Q: What is the target?

A: It is a DUF86 domain-containing protein from Coriobacteriia, and the binder is an antibody Fv. Every structure and binding effect described here is a model's prediction, not an experimental result.

Q: Here are the sequences, numbered sequentially along each chain.

Target: MNAKRDDLSRLQEIHDIILQTKRQLRALEFTRSRFCDPDNDEDDLIAEGIMNRVLRVTEEVGRLSDEVSQRYGFEKHAVLGVRNRLAHAYGDVDREIIWAVIEHDFDELLASCALYCEDNGLDLE

Starting antibody: VH: QVQLQESGPGLVKPSETLSLTCTVSGFSVTEHALHWVRQAPGKGLEWLGVIEYRIWERYNTPFTSRLTISVDTSKNQFSLKLSSVTAADTAVYYCARSHLTVIDHWGQGTLVTVSS VL: EIVLTQSPDFQSVTPKEKVTITCRASQSVRIFLHWYQQKPDQSPKLLIKHANRLESGIPSRFSGSGSGTDFTLTINSLEAEDAATYYCQQSKYFSWTFGQGTKLEIK

Structure prediction before any mutation:
């Protein structure tokens, strides 16, 4: 019972962070080149914020139960690899790798969240 | 009601640029990833590329030097430009949208013939 | 590039029979495999998403199964309107790819 509620709370956070991040990237026209190679202080600060968003998503995925991760296609071990690179090499992290999470993994994570919600009669806002 | 509709010339000469537009209704071109897919006569489906407005775009590897997908938010349209066409580019071209990694709606398709 | 190989390429079937179409991926696509139906002179239509989730409005005689590299589309009790070409498609890796198609005809 508590493990299911913990998983739901984490899925809600994953969902919310991803949607918020995509909305903000669109609103700011914050492209891959501005993220990976910022040429002013404002873009550099925004890029640091985006990296924190990716870190938070990977942390929540890593804390999902094994049952939910396996059933709904969350790649817990691959996500932990990204999180560990962010945590240990923050100042030297390859921003292209982080941007690839946004390009490739965000929609997969949202799809996996939706499948969980479908099976449990839930709706994430 | 979600709808997508392709438009553009049905005949294009070799070496010219194929240009198509997809007009959408029932959703905004800013809300979903938008795709082009083609099908040569009697052949299977070939994914060409995708754009997610102001975030990213990706093209199928053989097309990276010739293909551009763009979005016009004021008209709620997105477009395809394929340069330097040959007879091998003759196909039915479909625009489509995806939601959560799944193409869930397709246009009706438009035949483009590349011929002198 | 992920190659999707469908089997069979072609099948002539009698109404009311069970039909099974397979799709094998050259490497794991996990659950990101989808099935489309294309009738002659029509655009593709989504049948099954994420391996086994039936799209709204699709008859319950259609089902999907599998994960990783081996996937199956099943039509229980085939109907004449099911004569079409069926494609699997993966969305795990760019470039996205389709299987070569399986054409079903009614005897």
């Amino acid at each position: 019972m508590n493990a299911k509620r913990d998983d739901l709370s984490r899925l809600q956070e994953i969902h919310d962070i991803i949607l918020q991040t995509k909305r903000q990237l669109r609103a700011l026209e914050f492209t891959r080149s501005r993220f990976c190679d910022p040429d002013n202080d404002e873009d550099d600060l925004i890029a640091e914020g985006i990296m924190n968003r990716v870190l938070r998503v990977t942390e929540e995925v890593g804390r999902l139960s094994d049952e939910v991760s396996q059933r709904y296609g969350f790649e817990k071990h691959a996500v932990l690899g990204v999180r560990n690179r962010l945590a240990h090499a923050y100042g030297d992290v390859d921003r292209e790798i982080i941007w690839a999470v946004i390009e490739h993994d965000f929609d997969e994570l949202l799809a996996s969240c939706a499948l969980y919600c479908e099976d449990n009669g839930l709706d994430l806002e | 009601q979600v709808q997508l509709q392709e438009s553009g010339p049905g005949l294009v000469k070799p070496s010219e640029t194929l240009s198509l537009t997809c007009t959408v209704s029932g959703f905004s071109v800013t809300e979903h990833a938008l795709h082009w897919v083609r099908q040569a006569p009697g052949k299977g489906l070939e994914w060409l590329g995708v754009i997610e407005y102001r975030i990213w775009e990706r093209y199928n590897t053989p097309f990276t030097s010739r293909l551009t997908i763009s979005v016009d938010t004021s008209k709620n349209q997105f477009s395809l430009k394929l340069s330097s066409v040959t007879a091998a580019d003759t196909a039915v071209y479909y625009c489509a949208r995806s939601h959560l990694t799944v193409i869930d709606h397709w246009g009706q398709g438009t035949l483009v013939t590349v011929s002198s | 590039e992920i190659v999707l190989t469908q089997s069979p390429d072609f099948q002539s079937v009698t109404p009311k029979e069970k039909v099974t179409i397979t799709c094998r991926a050259s490497q794991s696509v996990r659950i990101f495999l989808h099935w489309y139906q294309q009738k002659p002179d029509q655009s593709p239509k989504l049948l099954i998403k994420h391996a086994n989730r039936l799209e709204s409005g699709i008859p319950s005689r259609f089902s999907g199964s599998g994960s990783g590299t081996d996937f199956t589309l099943t039509i229980n009790s085939l109907e004449a309107e099911d004569a079409a070409t069926y494609y699997c498609q993966q969305s795990k890796y760019f470039s996205w790819t389709f299987g070569q198609g399986t054409k079903l005809e009614i005897k």

Where is the site?

A: It is mostly helical and largely acidic. The target presents E103, D107, E108, E118 and D119 around a hydrophobic patch of L110, A111, A114 and L115. Another helical stretch supplies K22, L25 and R26, and loops add E29, Y72, G73 and E75. Each mutant is compared with the parent sequence, meaning the best design so far.

Q: What does light-chain R53Y do?

A: Predicted affinity falls sharply. This CDR-L2 arginine lies against target L115 and forms salt bridges with E118 and D119. With tyrosine, the antibody cannot be placed reliably. Losing a positive charge beside two carboxylates is the likely cause, and arginine stays.

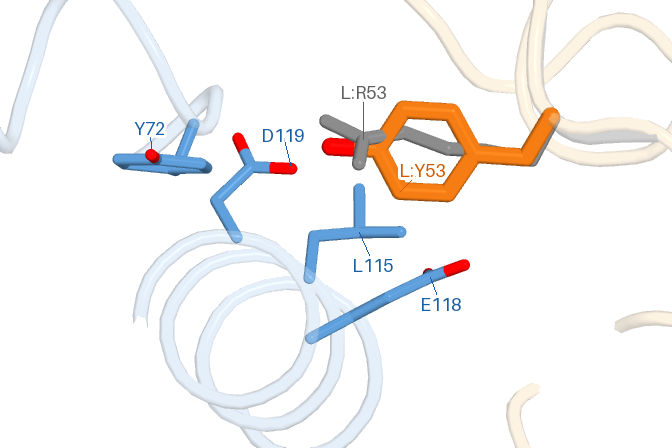
Light-chain R53Y is overlaid on the parent's pose near target L115, E118 and D119, with the old side chain gray, the new one orange and target residues blue. In every panel, a dashed line is a polar contact in that particular model; a bond that most other predictions lack is treated as absent in the text.

Q: And light-chain H50P/R53K?

A: The pair is computed to be strongly unfavorable. Both original residues rest on target L115, and the mutant has no dependable binding position. Lysine keeps the charge but lacks arginine's broad hydrogen-bonding head, while proline may distort the loop. Either swap could be responsible.

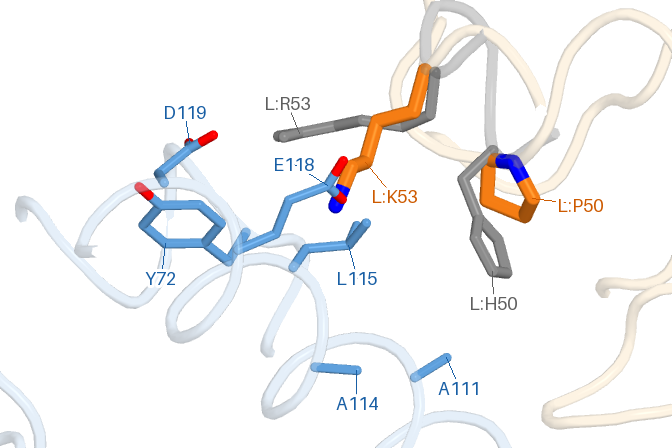
Light-chain H50P/R53K is overlaid on the parent's pose near target L115, E118 and D119.

Q: What about heavy-chain R54P, in CDR-H2?

A: Predicted affinity rises, and this becomes the parent sequence. Arginine makes a salt bridge with target E29 and a hydrogen bond to the R26 backbone. Proline gives up both but still sits against those residues. Heavy-chain Y53 loses its backbone hydrogen bond to target R26, while heavy-chain I55 gains contact with target W99. A stiffer, better-fitting loop may outweigh the lost polar bonds.

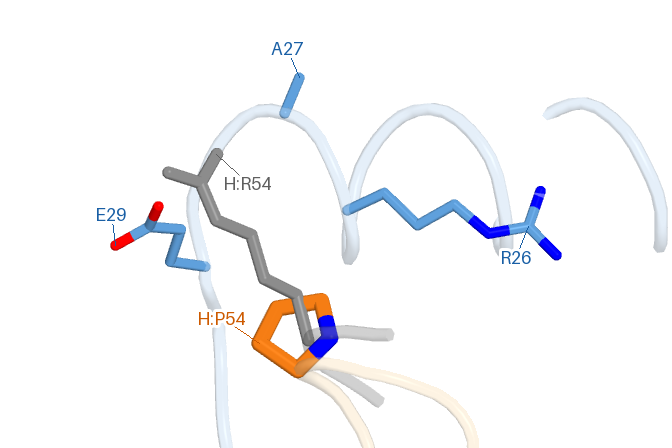
Heavy-chain R54P is shown beside target R26, A27 and E29.

Q: What if that proline becomes serine, heavy-chain P54S?

A: Predicted affinity is about the same, so proline stays. Where proline presses against target R26 and E29, serine only grazes that region. This suggests that a small residue here matters more than proline's rigidity.

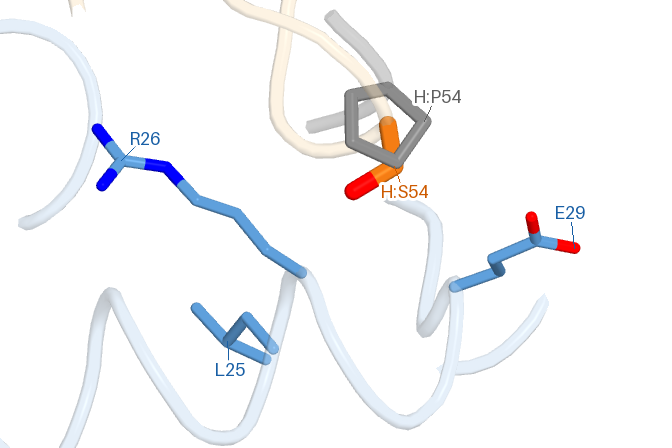
Heavy-chain P54S is shown beside target L25, R26 and E29.

Q: How does heavy-chain R58G/T101S fare?

A: It is computed to be neutral and is not kept. Glycine loses the salt bridge to target E103. In CDR-H3, threonine lies against target D107 and E108, whereas serine just brushes D107. Heavy-chain Y53, P54 and W56 gain contacts with target E29, L25 and H104 respectively, while light-chain F94 leaves that histidine. Gains and losses may cancel.

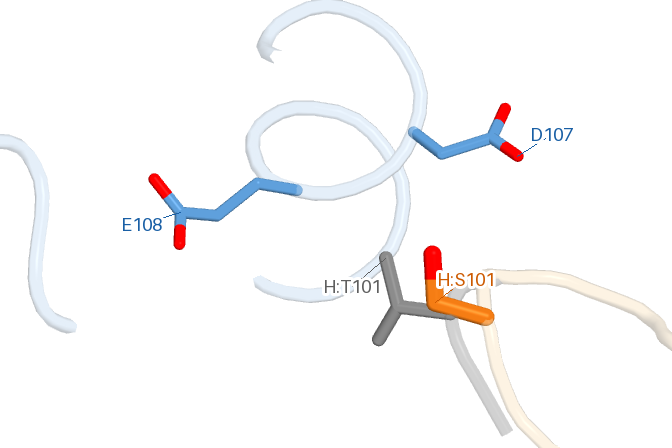
Heavy-chain T101S is shown beside target D107 and E108.

Q: And heavy-chain I55L?

A: Predicted affinity hardly moves, and isoleucine stays. Isoleucine reaches target L25, R26 and W99, while leucine retains only L25. The other contacts appear dispensable in this setting.

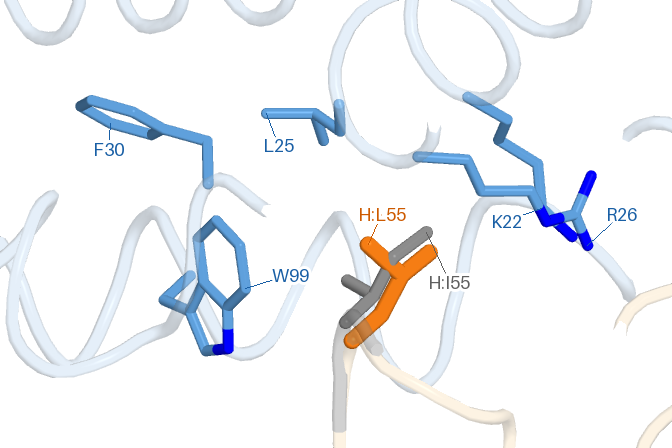
Heavy-chain I55L is shown among target K22, L25, R26, F30 and W99.

Q: What happens with heavy-chain L100M plus light-chain I31T?

A: Predicted affinity falls steeply, so neither is kept. In CDR-H3, methionine covers target L110 and A111 just as leucine does. In CDR-L1, isoleucine skims target Y72 and L115, and threonine makes no lasting contact. These small differences do not explain so large a drop.

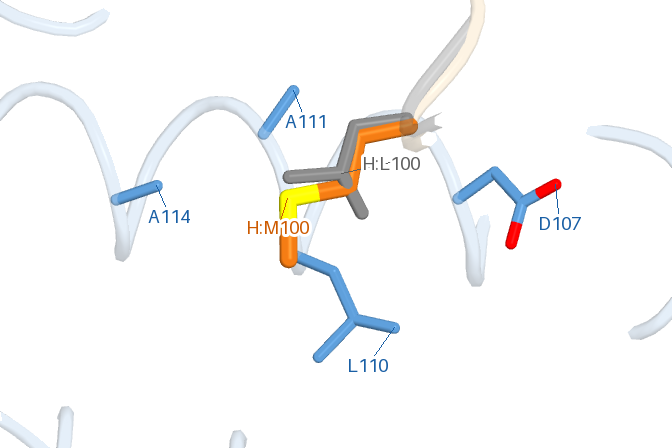
Heavy-chain L100M is shown beside target D107, L110, A111 and A114.

Q: What about heavy-chain W56M/R58L?

A: The pair is computed to be favorable and enters the parent sequence. Methionine takes over tryptophan's contact with target E103, while leucine trades the E103 salt bridge for a faint touch on E103 and H104. Heavy-chain Y53 and P54 gain contacts with target E29 and L25, and light-chain I31 with target Y72, although heavy-chain I55 no longer leans on target W99. Smaller side chains may let the antibody settle differently, but neither swap can take the credit alone.

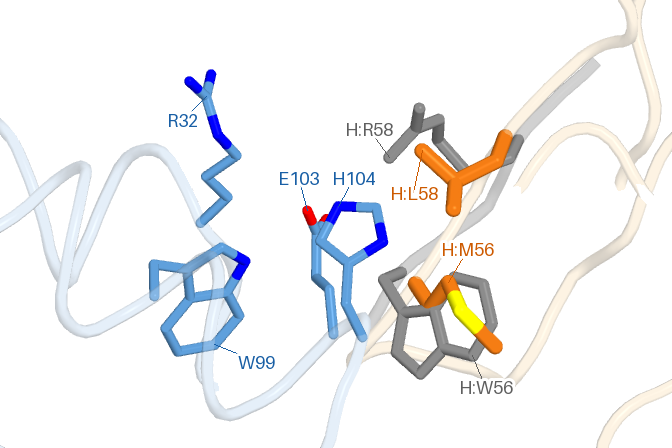
Heavy-chain W56M/R58L is shown with target R32, W99, E103 and H104.

Q: And heavy-chain M56H with light-chain R53H?

A: This mutant is computed to be highly unfavorable. Neither histidine holds on to the target, so methionine's contact with E103 and arginine's with L115, E118 and D119 disappear. The antibody shifts, also separating heavy-chain E52 from target R26, breaking the hydrogen bond from heavy-chain Y53 to target E29, and lifting light-chain R30 off target G73. Histidine is short and mostly uncharged, so it probably replaces arginine poorly, though the heavy-chain swap may contribute.

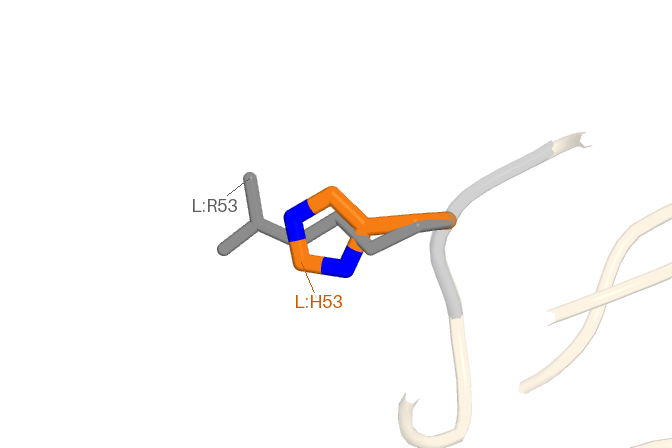
Light-chain R53H is shown with the parent laid onto the mutant's pose.

Q: What does heavy-chain L100W/T101H do?

A: Predicted affinity falls, and the parent sequence stands. Tryptophan extends leucine's contacts with target L110 and A111 to A114, while histidine keeps threonine's contact with D107 but loses E108. Two neighboring rings may be too bulky, although their separate effects are unknown.

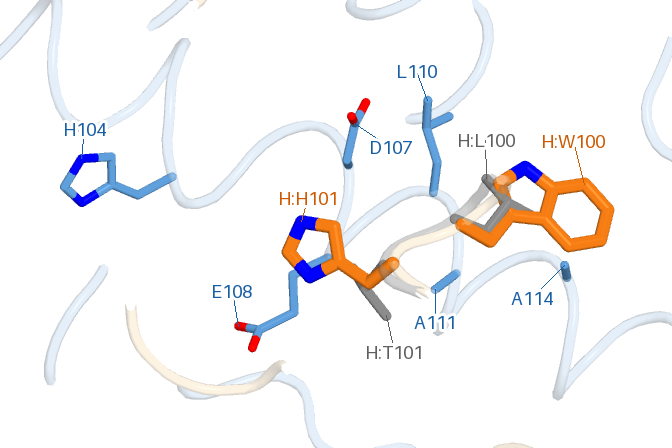
Heavy-chain L100W/T101H is shown with target D107, E108, L110, A111 and A114.

Q: How about heavy-chain L100R with light-chain R30N?

A: Predicted affinity rises, and both swaps carry forward. The new arginine spans target L110 and A111 and adds A114, plausibly using its long aliphatic stem while bringing positive charge to an acidic surface. In CDR-L1, asparagine hydrogen-bonds to target E75, replacing a salt bridge there and close contact with G73 and E75. The gain belongs to the pair.

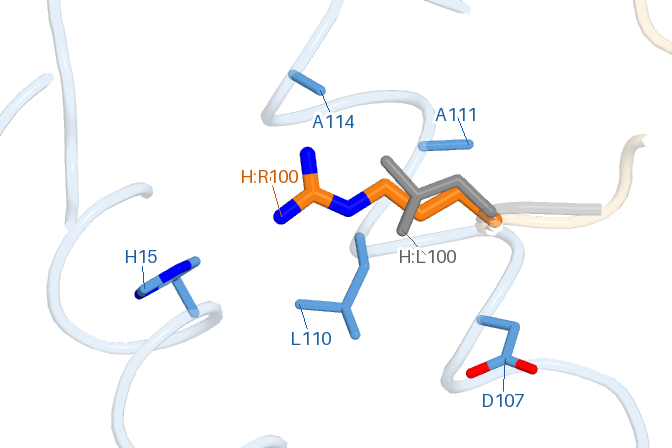
Heavy-chain L100R is shown with target H15, D107, L110, A111 and A114.

Q: And heavy-chain M56Q?

A: It is computed to be roughly neutral, so methionine stays. Glutamine keeps the contact with target E103 and hydrogen-bonds to its backbone. The heavy-chain E57 backbone also bonds to target E103, heavy-chain L58 meets target H104, and heavy-chain R100 forms a salt bridge with target E125. Added polar bonds may only repay the cost of shedding water.

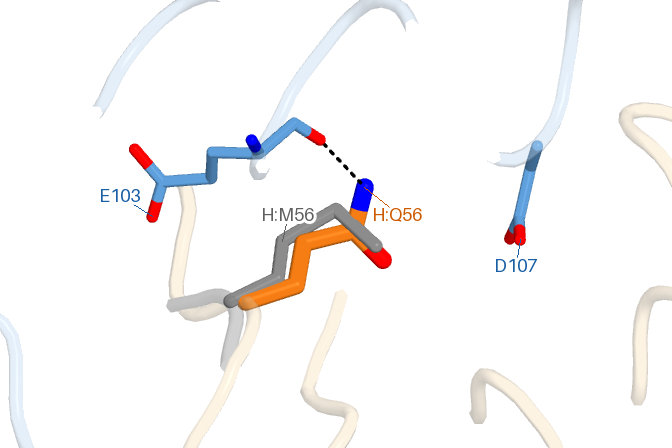
Heavy-chain M56Q is shown beside target E103 and D107.

Q: What comes of heavy-chain I55E with light-chain R53K?

A: Predicted affinity falls a long way, and no trustworthy complex emerges. In the parent sequence, isoleucine nestles against target K22 and L25 and makes a backbone hydrogen bond to W99, while arginine bridges E118 and D119. Glutamate may be costly in a partly hydrophobic spot. Lysine also appears in an earlier poor mutant, which casts suspicion on it without isolating it.

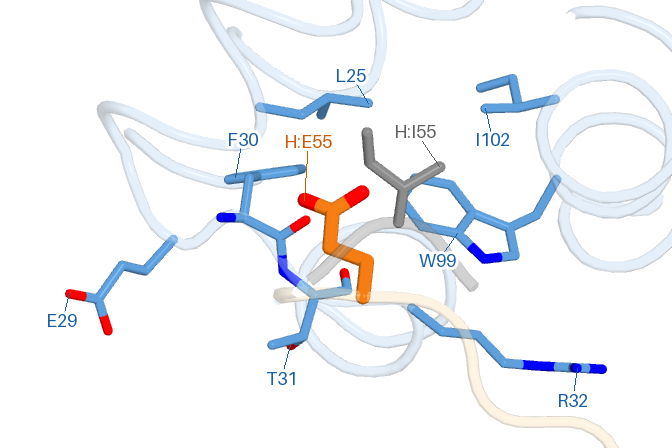
Heavy-chain I55E is overlaid on the parent's pose near target L25, F30, W99 and I102.

Q: What about heavy-chain M56R?

A: Predicted affinity is essentially unchanged, and methionine remains. Arginine preserves the contact with target E103, bonds to its backbone and forms a salt bridge with D107. It also approaches target K22, whose positive charge may offset those gains.

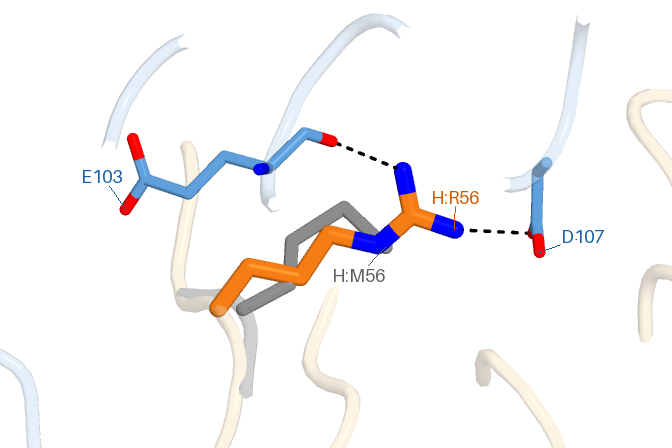
Heavy-chain M56R is shown beside target E103 and D107.

Q: And light-chain K92N?

A: The swap is computed to be strongly unfavorable. This CDR-L3 lysine lies against target E75 and E108, forming a salt bridge with the latter. With asparagine, the antibody's placement becomes uncertain, probably because a short, neutral side chain cannot replace that pairing.

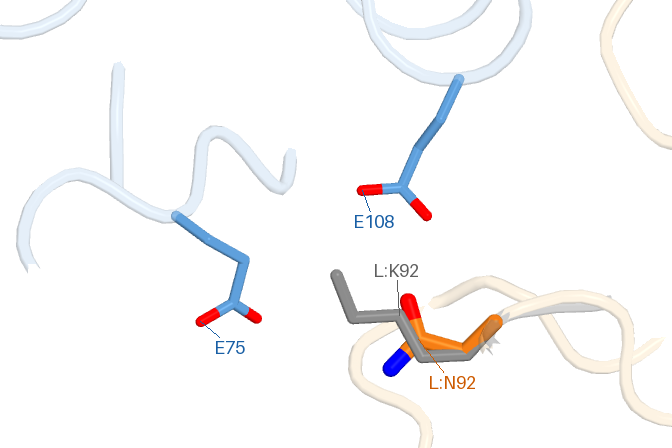
Light-chain K92N is overlaid on the parent's pose near target E75 and E108.

Q: Which design ranks best overall?

A: It carries heavy-chain R54P/W56M/R58L/L100R and light-chain R30N. Its predicted affinity is far above the starting antibody's, and its interface is modelled with confidence.

Best design: VH: QVQLQESGPGLVKPSETLSLTCTVSGFSVTEHALHWVRQAPGKGLEWLGVIEYPIMELYNTPFTSRLTISVDTSKNQFSLKLSSVTAADTAVYYCARSHRTVIDHWGQGTLVTVSS VL: EIVLTQSPDFQSVTPKEKVTITCRASQSVNIFLHWYQQKPDQSPKLLIKHANRLESGIPSRFSGSGSGTDFTLTINSLEAEDAATYYCQQSKYFSWTFGQGTKLEIK

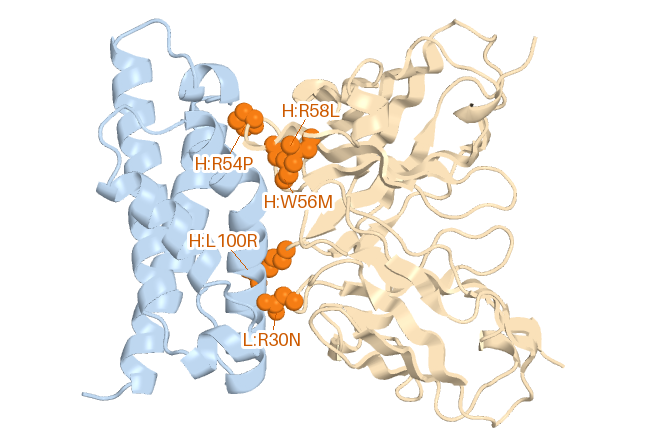
The whole complex shows the target in pale blue and the antibody in pale orange, with side chains that differ from the start as orange spheres.

Q: So what does this target want from a binder?

A: The predictions most clearly favor long, positive side chains at two light-chain positions: R53 against target E118 and D119, and K92 against target E108. In CDR-H2, they favor a small residue, proline or serine, at heavy-chain 54, and accept isoleucine or leucine at 55 against target L25. Heavy-chain 56 takes methionine, glutamine or arginine about equally, and 58 does not need its salt bridge. Heavy-chain R100 across the hydrophobic patch is favored together with light-chain N30 beside target E75.

The predictions argue against replacing light-chain R53 or K92. Heavy-chain I55E, L100M and L100W/T101H, and light-chain H50P and I31T, deserve caution, though they are seen only in combinations. Extra hydrogen bonds or salt bridges do not by themselves ensure higher predicted affinity.